Reshaping a nanobody against lactate utilization protein C

The surface this nanobody covers on lactate utilization protein C from Halobacteria centres on a helix bearing aromatic side chains, two glutamates and a glycine. Beside it lie a short strand, several loops and another helical patch. All structures and changes in binding described here are computed, not measured.

The target, possibly one domain of the full protein, is: MSTESLSTFESSVPGEVHRTTAEDAGEAIADAVESPAIGTALPYDGVSLPDSIDTDPSPSALESAATGVTPATMGIADYGTVAIPSGTAGEELVSLYTPRHVAVVAASDVVADMPTAYERLGEDFAARADTQILATGPSATADMGTLVQGVHGPSETHVVVLEDR

The starting nanobody is: QVQLQESGGGLVQAGSSLRLACAATGSIYTILLMGWYRQAPGKQRGMVAIIYYLGRTTYADSVKGRFTISRDNAKNTVYLQMNSLKPEDTATYYCHAAGLSLPGGILRKDDYWGQGTQVTVSS

A model of the two together, with the target as the first chain:
């Protein structure tokens, strides 16, 4: 991963990109959220969700949340999107049903382009058969709006990039 | 929906060759990998060979040097050339594809399996 990829990512993501470190990530996440906020566990050593973020929301809390916070397994710089895990932690619901999505990604997981992303996704699938990856972002959800499937992605997507990871 | 269609199986003598083919058809946004798995009666299904999006390949140790996986991206078809076949290669061979689909406008990882083709290698 190169600094050029991060710069490309910043200009292509249709929301804001917040560059931070693992130590400062809690503050960066707190600055990016609008309350009430829900979230899923983050897999980064030394990174915790702010206490104000509800990690076990009721169905009504999910429906009323203004922000959903999830990890991302990958950022795709030239497309301006992220891939998120789709496991038992509820990342799909949190990222798709809230009007603001905050994705937390390691800088080392920002790849330059879609062909590189596809190769990594295939390798991840082969190593972990149960992994599902969702691509999200205003550009992807705006395109999906013309498909009329009743799925409304977030209106805003913000990314917190952990530069020391 | 994606359909995988295998062909090329059969009964052959030890030392012979066979070429399996698997064509992927239907609604798929992109294929991330395709591969072959095999299952003998009473055994678990095991990986034989995988080819990834950019063309890298991986093989089970038991088939390295004898089997070659290749792909025709224009036809979404994967091939398995099986040389120097042994009786222990006898199994049902299943084509596998993992890819992205766009149900409801959201990219999702899905995987697909063929119905299987029998390869029987007699001594």
């Amino acid at each position: 991963m190169s600094t050029e990829s991060l710069s490309t990512f910043e200009s292509s993501v249709p929301g804001e990109v917040h560059r931070t470190t693992a130590e400062d990530a809690g503050e960066a996440i707190a600055d990016a959220v609008e309350s009430p906020a829900i979230g899923t566990a983050l897999p980064y050593d030394g990174v915790s969700l702010p206490d104000s973020i509800d990690t076990d929301p009721s169905p009504s809390a999910l429906e009323s949340a203004a922000t959903g916070v999830t990890p991302a397994t990958m950022g795709i710089a030239d497309y301006g999107t992220v891939a998120i895990p789709s496991g038992t932690a509820g990342e799909e619901l949190v990222s798709l049903y809230t009007p603001r999505h905050v994705a937390v990604v390691a800088a080392s997981d920002v790849v330059a382009d879609m062909p590189t992303a596809y190769e990594r996704l295939g390798e991840d699938f082969a190593a972990r058969a149960d992994t599902q990856i969702l691509a999200t972002g205003p550009s992807a959800t705006a395109d999906m709006g013309t498909l009329v499937q009743g799925v409304h992605g977030p209106s805003e997507t913000h990314v917190v990039v952990l530069e020391d990871r | 929906q994606v359909q995988l269609q295998e062909s090329g199986g059969g009964l052959v003598q030890a030392g012979s060759s066979l070429r399996l083919a698997c064509a992927a058809t239907g609604s798929i946004y992109t294929i991330l990998l395709m591969g072959w798995y095999r299952q003998a009666p009473g055994k678990q299904r095991g990986m034989v060979a995988i080819i990834y999006y950019l063309g890298r390949t991986t093989y089970a140790d038991s088939v390295k040097g004898r089997f070659t996986i290749s792909r025709d991206n224009a036809k979404n078809t994967v091939y398995l050339q099986m040389n120097s076949l042994k009786p222990e290669d006898t199994a049902t061979y299943y084509c596998h594809a993992a890819g992205l689909s766009l149900p409801g406008g959201i990219l999702r990882k899905d995987d697909y399996w063929g119905q299987g083709t029998q390869v029987t290698v007699s001594s």

Numbering runs sequentially along each chain, without an antibody scheme. At the start, the binder's CDR1 and CDR2 loops lie against the target helix from Pro115 to Phe125, while CDR3 extends from that helix to the strand around Ile133 and to Glu92 and Leu96. Each step alters the reference, meaning the best design so far.

What does p.Gly105Pro do in CDR3? Predicted affinity rises, and this becomes the reference. The glycine only grazes target Met144, whereas the proline forms a backbone hydrogen bond with target Ala135. The binder settles differently: its Leu32 and Leu100 gain contact with target Phe125 as its Ala98 and Asp111 lose theirs, and its Lys109 gives up a hydrogen bond to target Thr131. Proline restricts the backbone, which may hold the loop in a useful shape.

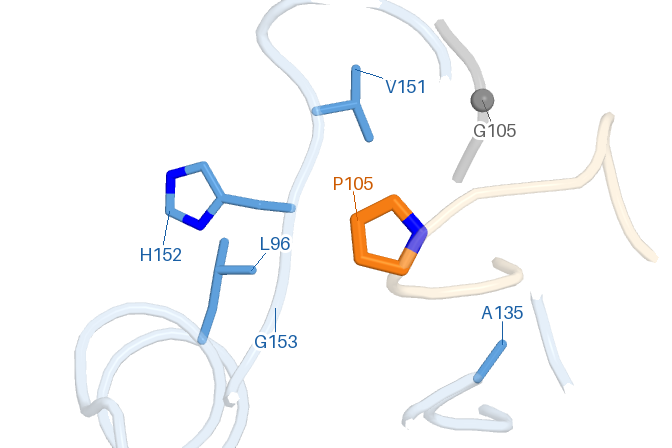
The p.Gly105Pro change near target Leu96, Ala135 and His152, with the old binder laid onto the new pose, the old side chain gray, the new one orange and target residues blue. Dashes in these pictures mark polar contacts in a single prediction; only those that persist from model to model count as bonds in the text.

How does p.Leu102Gln + p.Pro103Asp fare in the same loop? The pair is predicted to be helpful, and both changes are carried forward. Position 102 has no lasting target contact before or after. Pro103 brushes target Met144, while Asp103 sits near target Glu92, a normally unfavorable meeting of negative charges. Binder Ala98 and Asp111 replace Leu32 and Leu100 against target Phe125. These contacts do not explain the gain, and neither change can be credited alone.

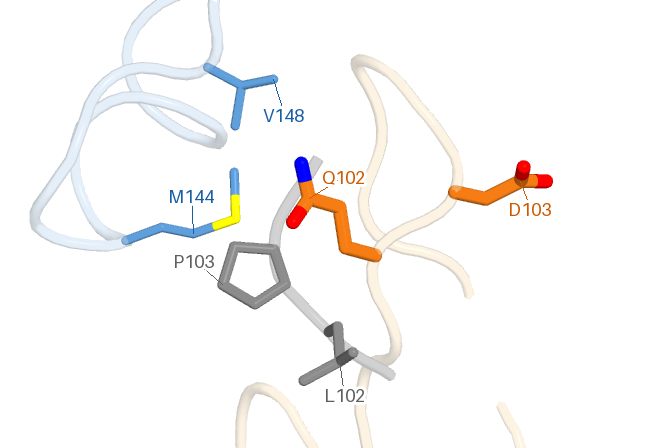
The p.Leu102Gln + p.Pro103Asp changes, with target Met144 and Val148.

What happens with p.Tyr52Val in CDR2? Predicted affinity falls sharply, and the tyrosine stays. Its ring lies over target Gly122, Glu123 and Ala126, while valine hardly reaches the first two. Binder Arg56 also loses a salt bridge to target Glu119. Glycine leaves a low spot on a helix, and a broad ring probably covers it as a short branched side chain cannot.

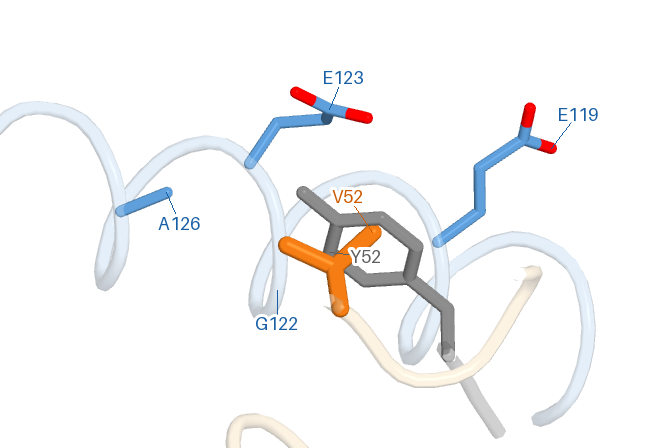
The p.Tyr52Val change, with target Gly122, Glu123 and Ala126.

And p.Leu54Phe, two residues along? This variant is predicted to bind more weakly and is set aside. Both side chains rest against target Pro115 and Glu119, but only with leucine does the binder backbone hydrogen-bond to Glu119. The larger, stiffer ring may displace the backbone enough to break that bond.

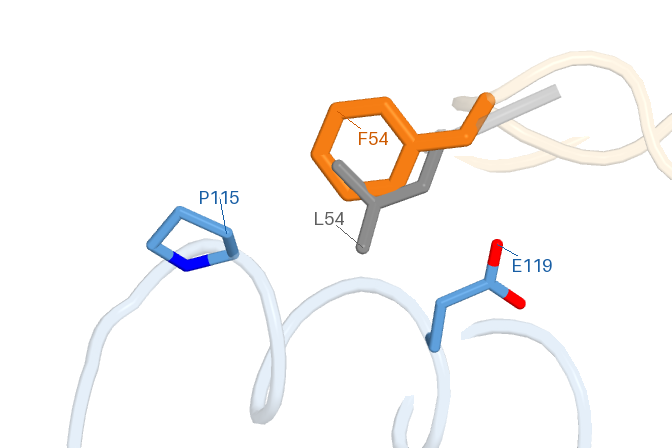
The p.Leu54Phe change, with target Pro115 and Glu119.

What comes of p.Leu54Val + p.Pro105Leu, spanning CDR2 and CDR3? Predicted affinity decreases greatly, so neither is kept. Val54 makes only glancing contact with target Pro115 and Glu119, and the backbone hydrogen bonds from binder positions 53 and 54 to Glu119 both disappear. Leu105 touches target His152 as the proline does, but binder Ile106 leaves target Leu134. A loosened CDR2 is a plausible cause, though the two effects cannot be separated.

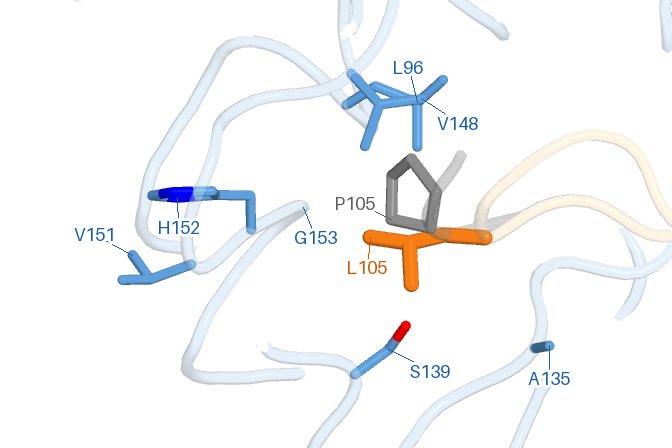
The p.Pro105Leu change of this pair, with target Leu96, Ala135 and His152.

Does p.Leu32Ile matter in CDR1? It is predicted to be harmless, with no clear gain, and the reference stands. Isoleucine keeps leucine's contacts with target Tyr118 and Leu121 and adds Phe125, which binder Leu100 also gains and binder Asp111 loses. This hydrophobic patch seems to accept either shape.

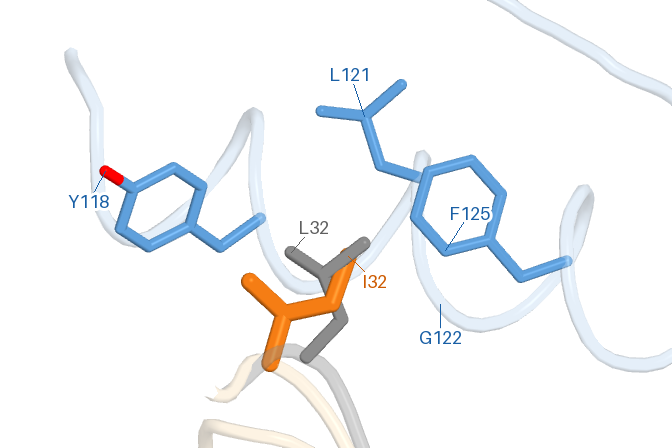
The p.Leu32Ile change, with target Tyr118, Leu121 and Phe125.

What about p.Leu33Val next door? Predicted affinity falls steeply, and the change is dropped. Leucine sits against target Gly122. The valine variant cannot be placed reliably on the target, so its contacts are unknown. One inference is that this position needs enough length to reach a residue that has no side chain to meet it halfway.

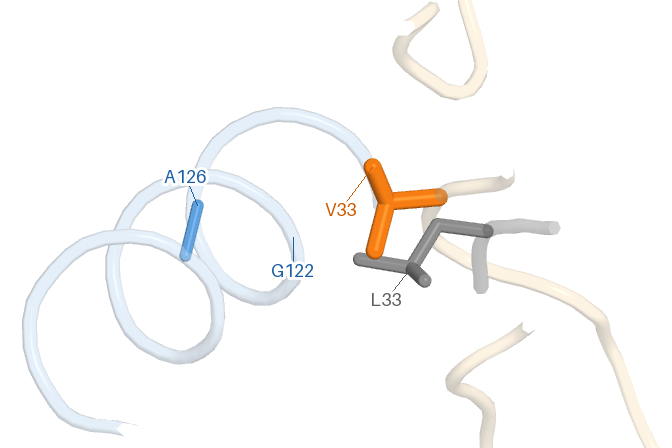
The p.Leu33Val change, with target Gly122 and Ala126.

How does CDR1 respond to p.Thr30Ile? Predicted affinity is about level, and threonine remains. Both residues lean on target Tyr118, suggesting that a branched side chain serves here with or without a hydroxyl. New contacts from binder Gln102 and Pro105 to target Leu147 and Val151, respectively, bring no evident benefit.

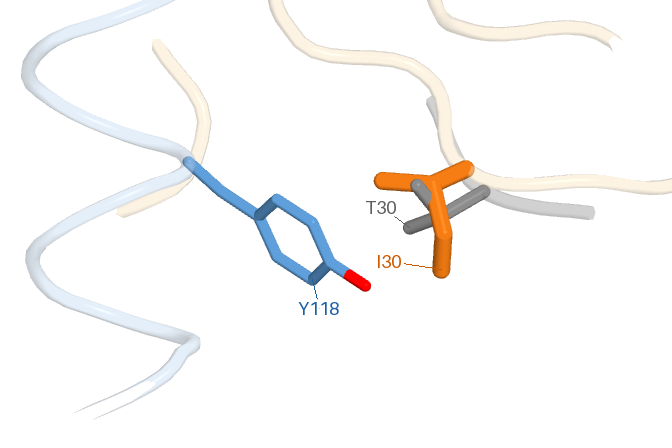
The p.Thr30Ile change, with target Tyr118.

What follows from p.Tyr52Lys + p.Tyr53Ile in CDR2? The design is predicted to bind much more weakly and is discarded. In the reference, Tyr52 covers target Gly122, Glu123 and Ala126, while Tyr53 meets Pro115 and Tyr118 and hydrogen-bonds through its backbone to Glu119. The variant has no trustworthy modelled arrangement. Removing both rings probably costs too much surface for a lysine near the glutamates to repay, but each change's share is unknown.

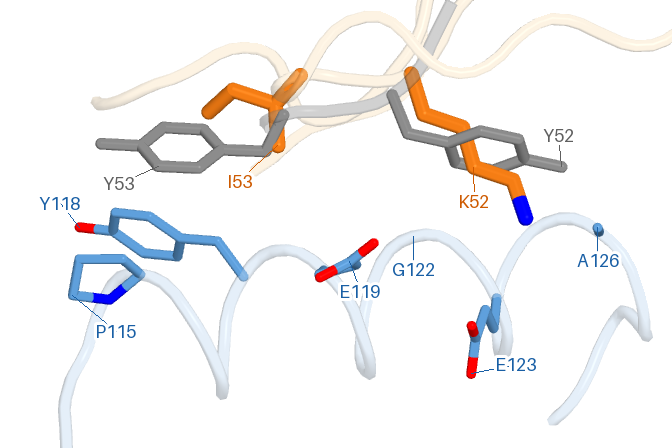
The p.Tyr52Lys + p.Tyr53Ile changes, with target Pro115, Tyr118, Gly122 and Glu123.

Where does p.Leu54Asp lead? It is predicted to be very harmful, and leucine is retained. No dependable placement emerges to compare with leucine's hold on target Pro115 and Glu119. Aspartate would remove hydrophobic surface and put a negative charge beside Glu119, both likely liabilities.

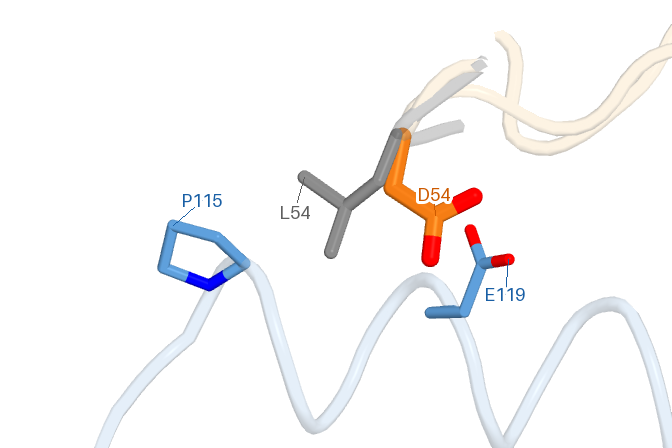
The p.Leu54Asp variant laid onto the earlier design's pose, with target Pro115 and Glu119.

What is the effect of p.Tyr29Phe in CDR1? Predicted affinity hardly moves, so the reference is unchanged. Tyrosine hydrogen-bonds to the backbone of target Asp143 and touches Met144, while phenylalanine, lacking the hydroxyl, holds no consistent contact. Elsewhere, binder Pro105 and Arg108 gain hydrogen bonds to target Ala135 and Gln132, respectively. Either these compensate or the tyrosine contributes little.

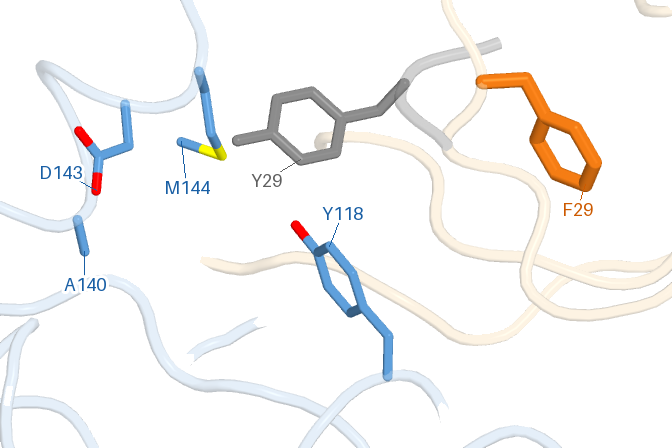
The p.Tyr29Phe change, with target Asp143 and Met144.

How does p.Leu107Pro play out in CDR3? Predicted affinity decreases, and the change is not kept. Leu107 makes a backbone hydrogen bond with target Ala135 and contacts Ala140, whereas proline merely skims Leu147. The binder moves, and its Ile106 loses target Leu134. Proline has no backbone NH to donate, which may spoil pairing with this stretch of the target.

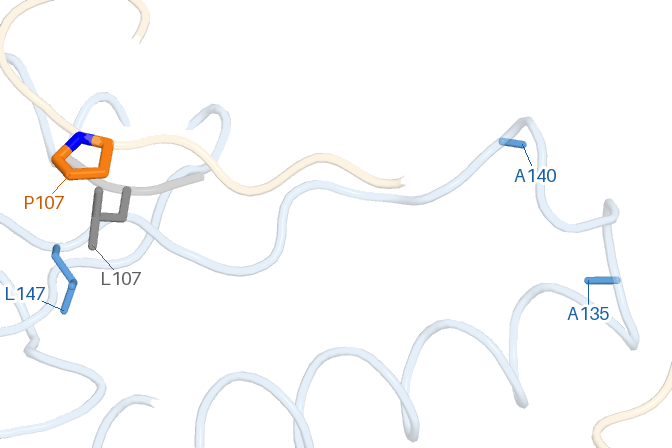
The p.Leu107Pro change, with target Ala135, Ala140 and Leu147.

What does p.Gly104Thr do nearby? The variant is predicted to bind about as tightly as the reference, which stays in place. A faint contact with target Thr141 gives way to an equally faint one with Val151. The loop apparently has room for a small side chain here but little use for it.

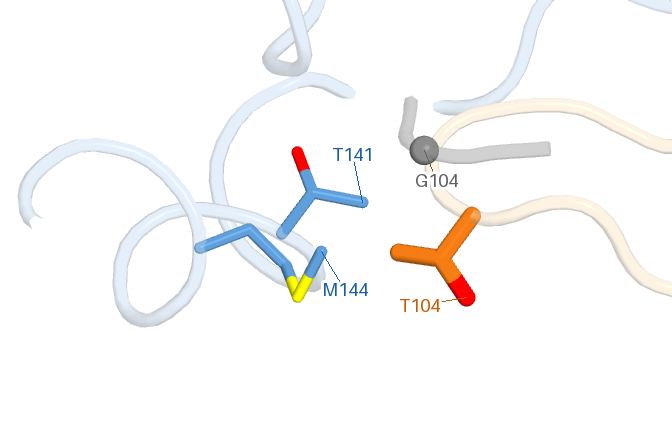
The p.Gly104Thr change, with target Thr141 and Met144.

What results from p.Leu33Arg + p.Gly99Ala, in CDR1 and CDR3? Predicted affinity is essentially unchanged, and the pair is not adopted. Arg33 keeps leucine's contact with target Gly122, adds a hydrogen bond to its backbone and reaches Phe125. Position 99 stays clear of the target with either residue. Binder residues 106 to 108 gain contacts along the target strand, but binder Tyr52, Arg56 and Ala98 each lose some hold on the helix region. Gains and losses may cancel.

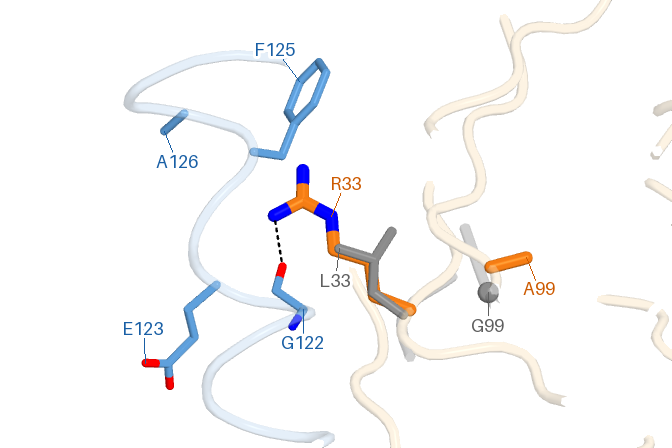
The p.Leu33Arg + p.Gly99Ala changes, with target Gly122 and Phe125.

And p.Leu33Arg on its own? Predicted affinity increases, making this the new reference. Arginine again lies against target Gly122 and hydrogen-bonds to its backbone, which leucine's side chain cannot do. Binder Leu32 gains target Phe125, and binder Pro105 and Arg108 gain hydrogen bonds to target Ala135 and Gln132, although binder Tyr52 loses target Ala126. Length with a donor at the tip seems to suit this site, consistent with the loss seen for short valine. The comparison also suggests that Ala99 offsets the benefit in the paired step.

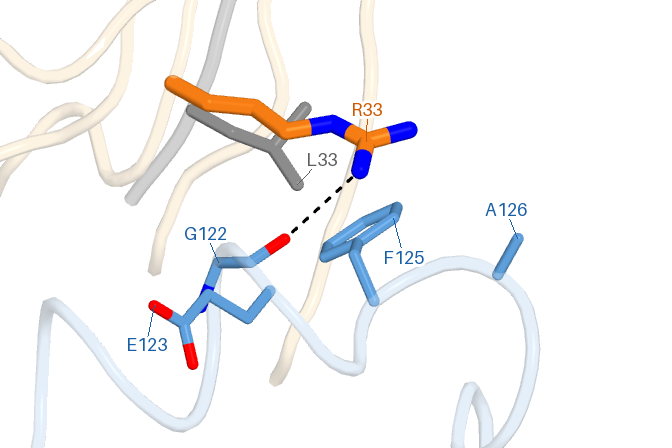
The p.Leu33Arg change, with target Gly122, Glu123 and Phe125.

How does CDR3 take p.Ala98Leu + p.Ser101Leu? Together they are predicted to be harmful and are left behind. Leu98 keeps alanine's contact with target Phe125 and extends to Gly122, while position 101 remains without a stable partner. The binder repositions, its Arg33 loses Gly122 entirely, and its Pro105 loses the bond to target Ala135. Leu98 may crowd out the arginine, though it is not tested alone.

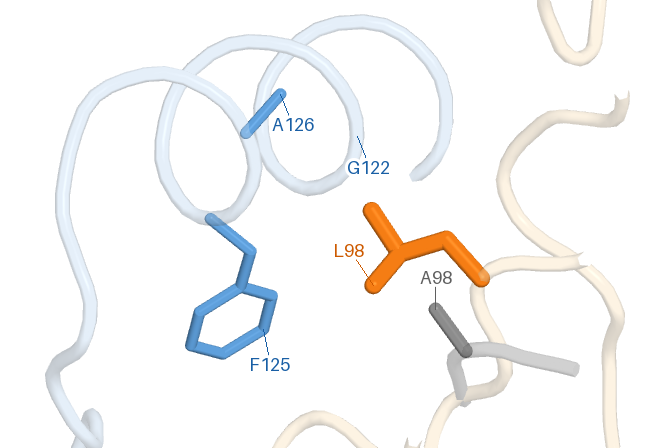
The p.Ala98Leu change of this pair, with target Gly122, Phe125 and Ala126.

What happens with p.Gly99Val? Predicted affinity falls, so glycine stays. It lightly touches target Phe125, whereas valine makes no regular target contact. Binder Arg33 and His96 take the place of Leu32 and Ala98 against Phe125. As with alanine, a side chain here probably acts indirectly, by altering the shape of CDR3.

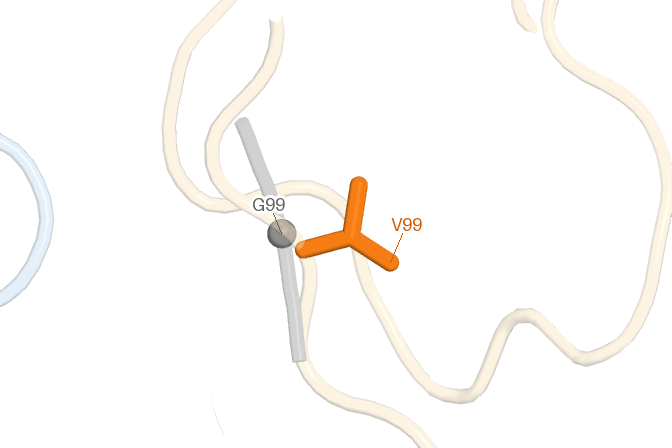
The p.Gly99Val change, with no target residue close enough to be drawn.

What does p.Pro105Phe bring? The variant is predicted to bind more weakly, and proline is kept. Proline has its backbone bond with target Ala135 and nestles against His152 and Gly153, while phenylalanine only brushes Leu134 and Leu147. Binder Arg108 also loses its hydrogen bond to target Gln132. Proline's backbone constraint seems worth more than bulk, in keeping with the glycine and leucine variants.

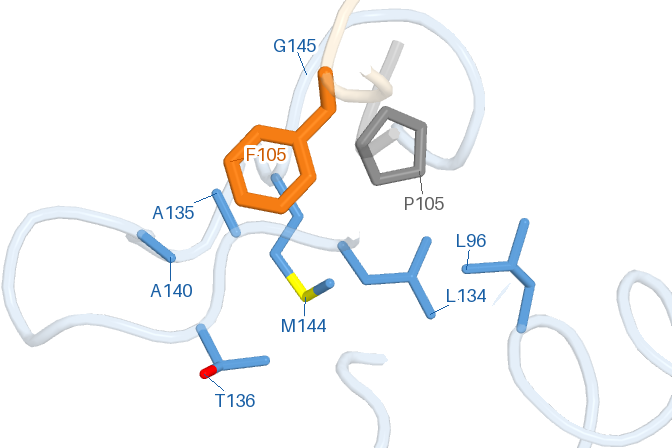
The p.Pro105Phe change, with target Leu134, Ala135 and Met144.

The best design overall carries p.Leu33Arg + p.Leu102Gln + p.Pro103Asp + p.Pro105 in place of glycine, from p.Gly105Pro. It is predicted to bind much more tightly than the start, with moderate confidence in the modelled interface.

Its sequence is: QVQLQESGGGLVQAGSSLRLACAATGSIYTILRMGWYRQAPGKQRGMVAIIYYLGRTTYADSVKGRFTISRDNAKNTVYLQMNSLKPEDTATYYCHAAGLSQDGPILRKDDYWGQGTQVTVSS

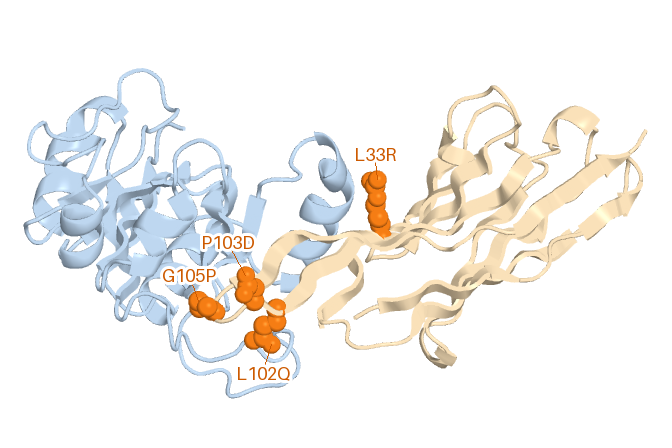
The whole final complex, with the target pale blue, the binder pale orange and side chains that differ from the start as orange spheres.

What does this target want from a binder? Along its main helix, the predictions favor a broad ring at binder position 52 over target Gly122 and Glu123, and a long hydrogen-bond donor at 33 for the Gly122 backbone. They favor leucine at 54, with the backbone of 53 and 54 bonded to target Glu119. Binder Tyr53 and Arg56 complete this face, though neither is tested alone. Against target Tyr118, threonine or isoleucine serves at 30 and leucine or isoleucine at 32.

In CDR3, the predictions favor glycine at 99, proline at 105 and a residue at 107 able to bond through its backbone to the target. Gln102 and Asp103 are supported only as a pair. They disfavor short side chains at 33 and 52, an acid or a bulky ring at 54, valine at 99, phenylalanine at 105 and proline at 107.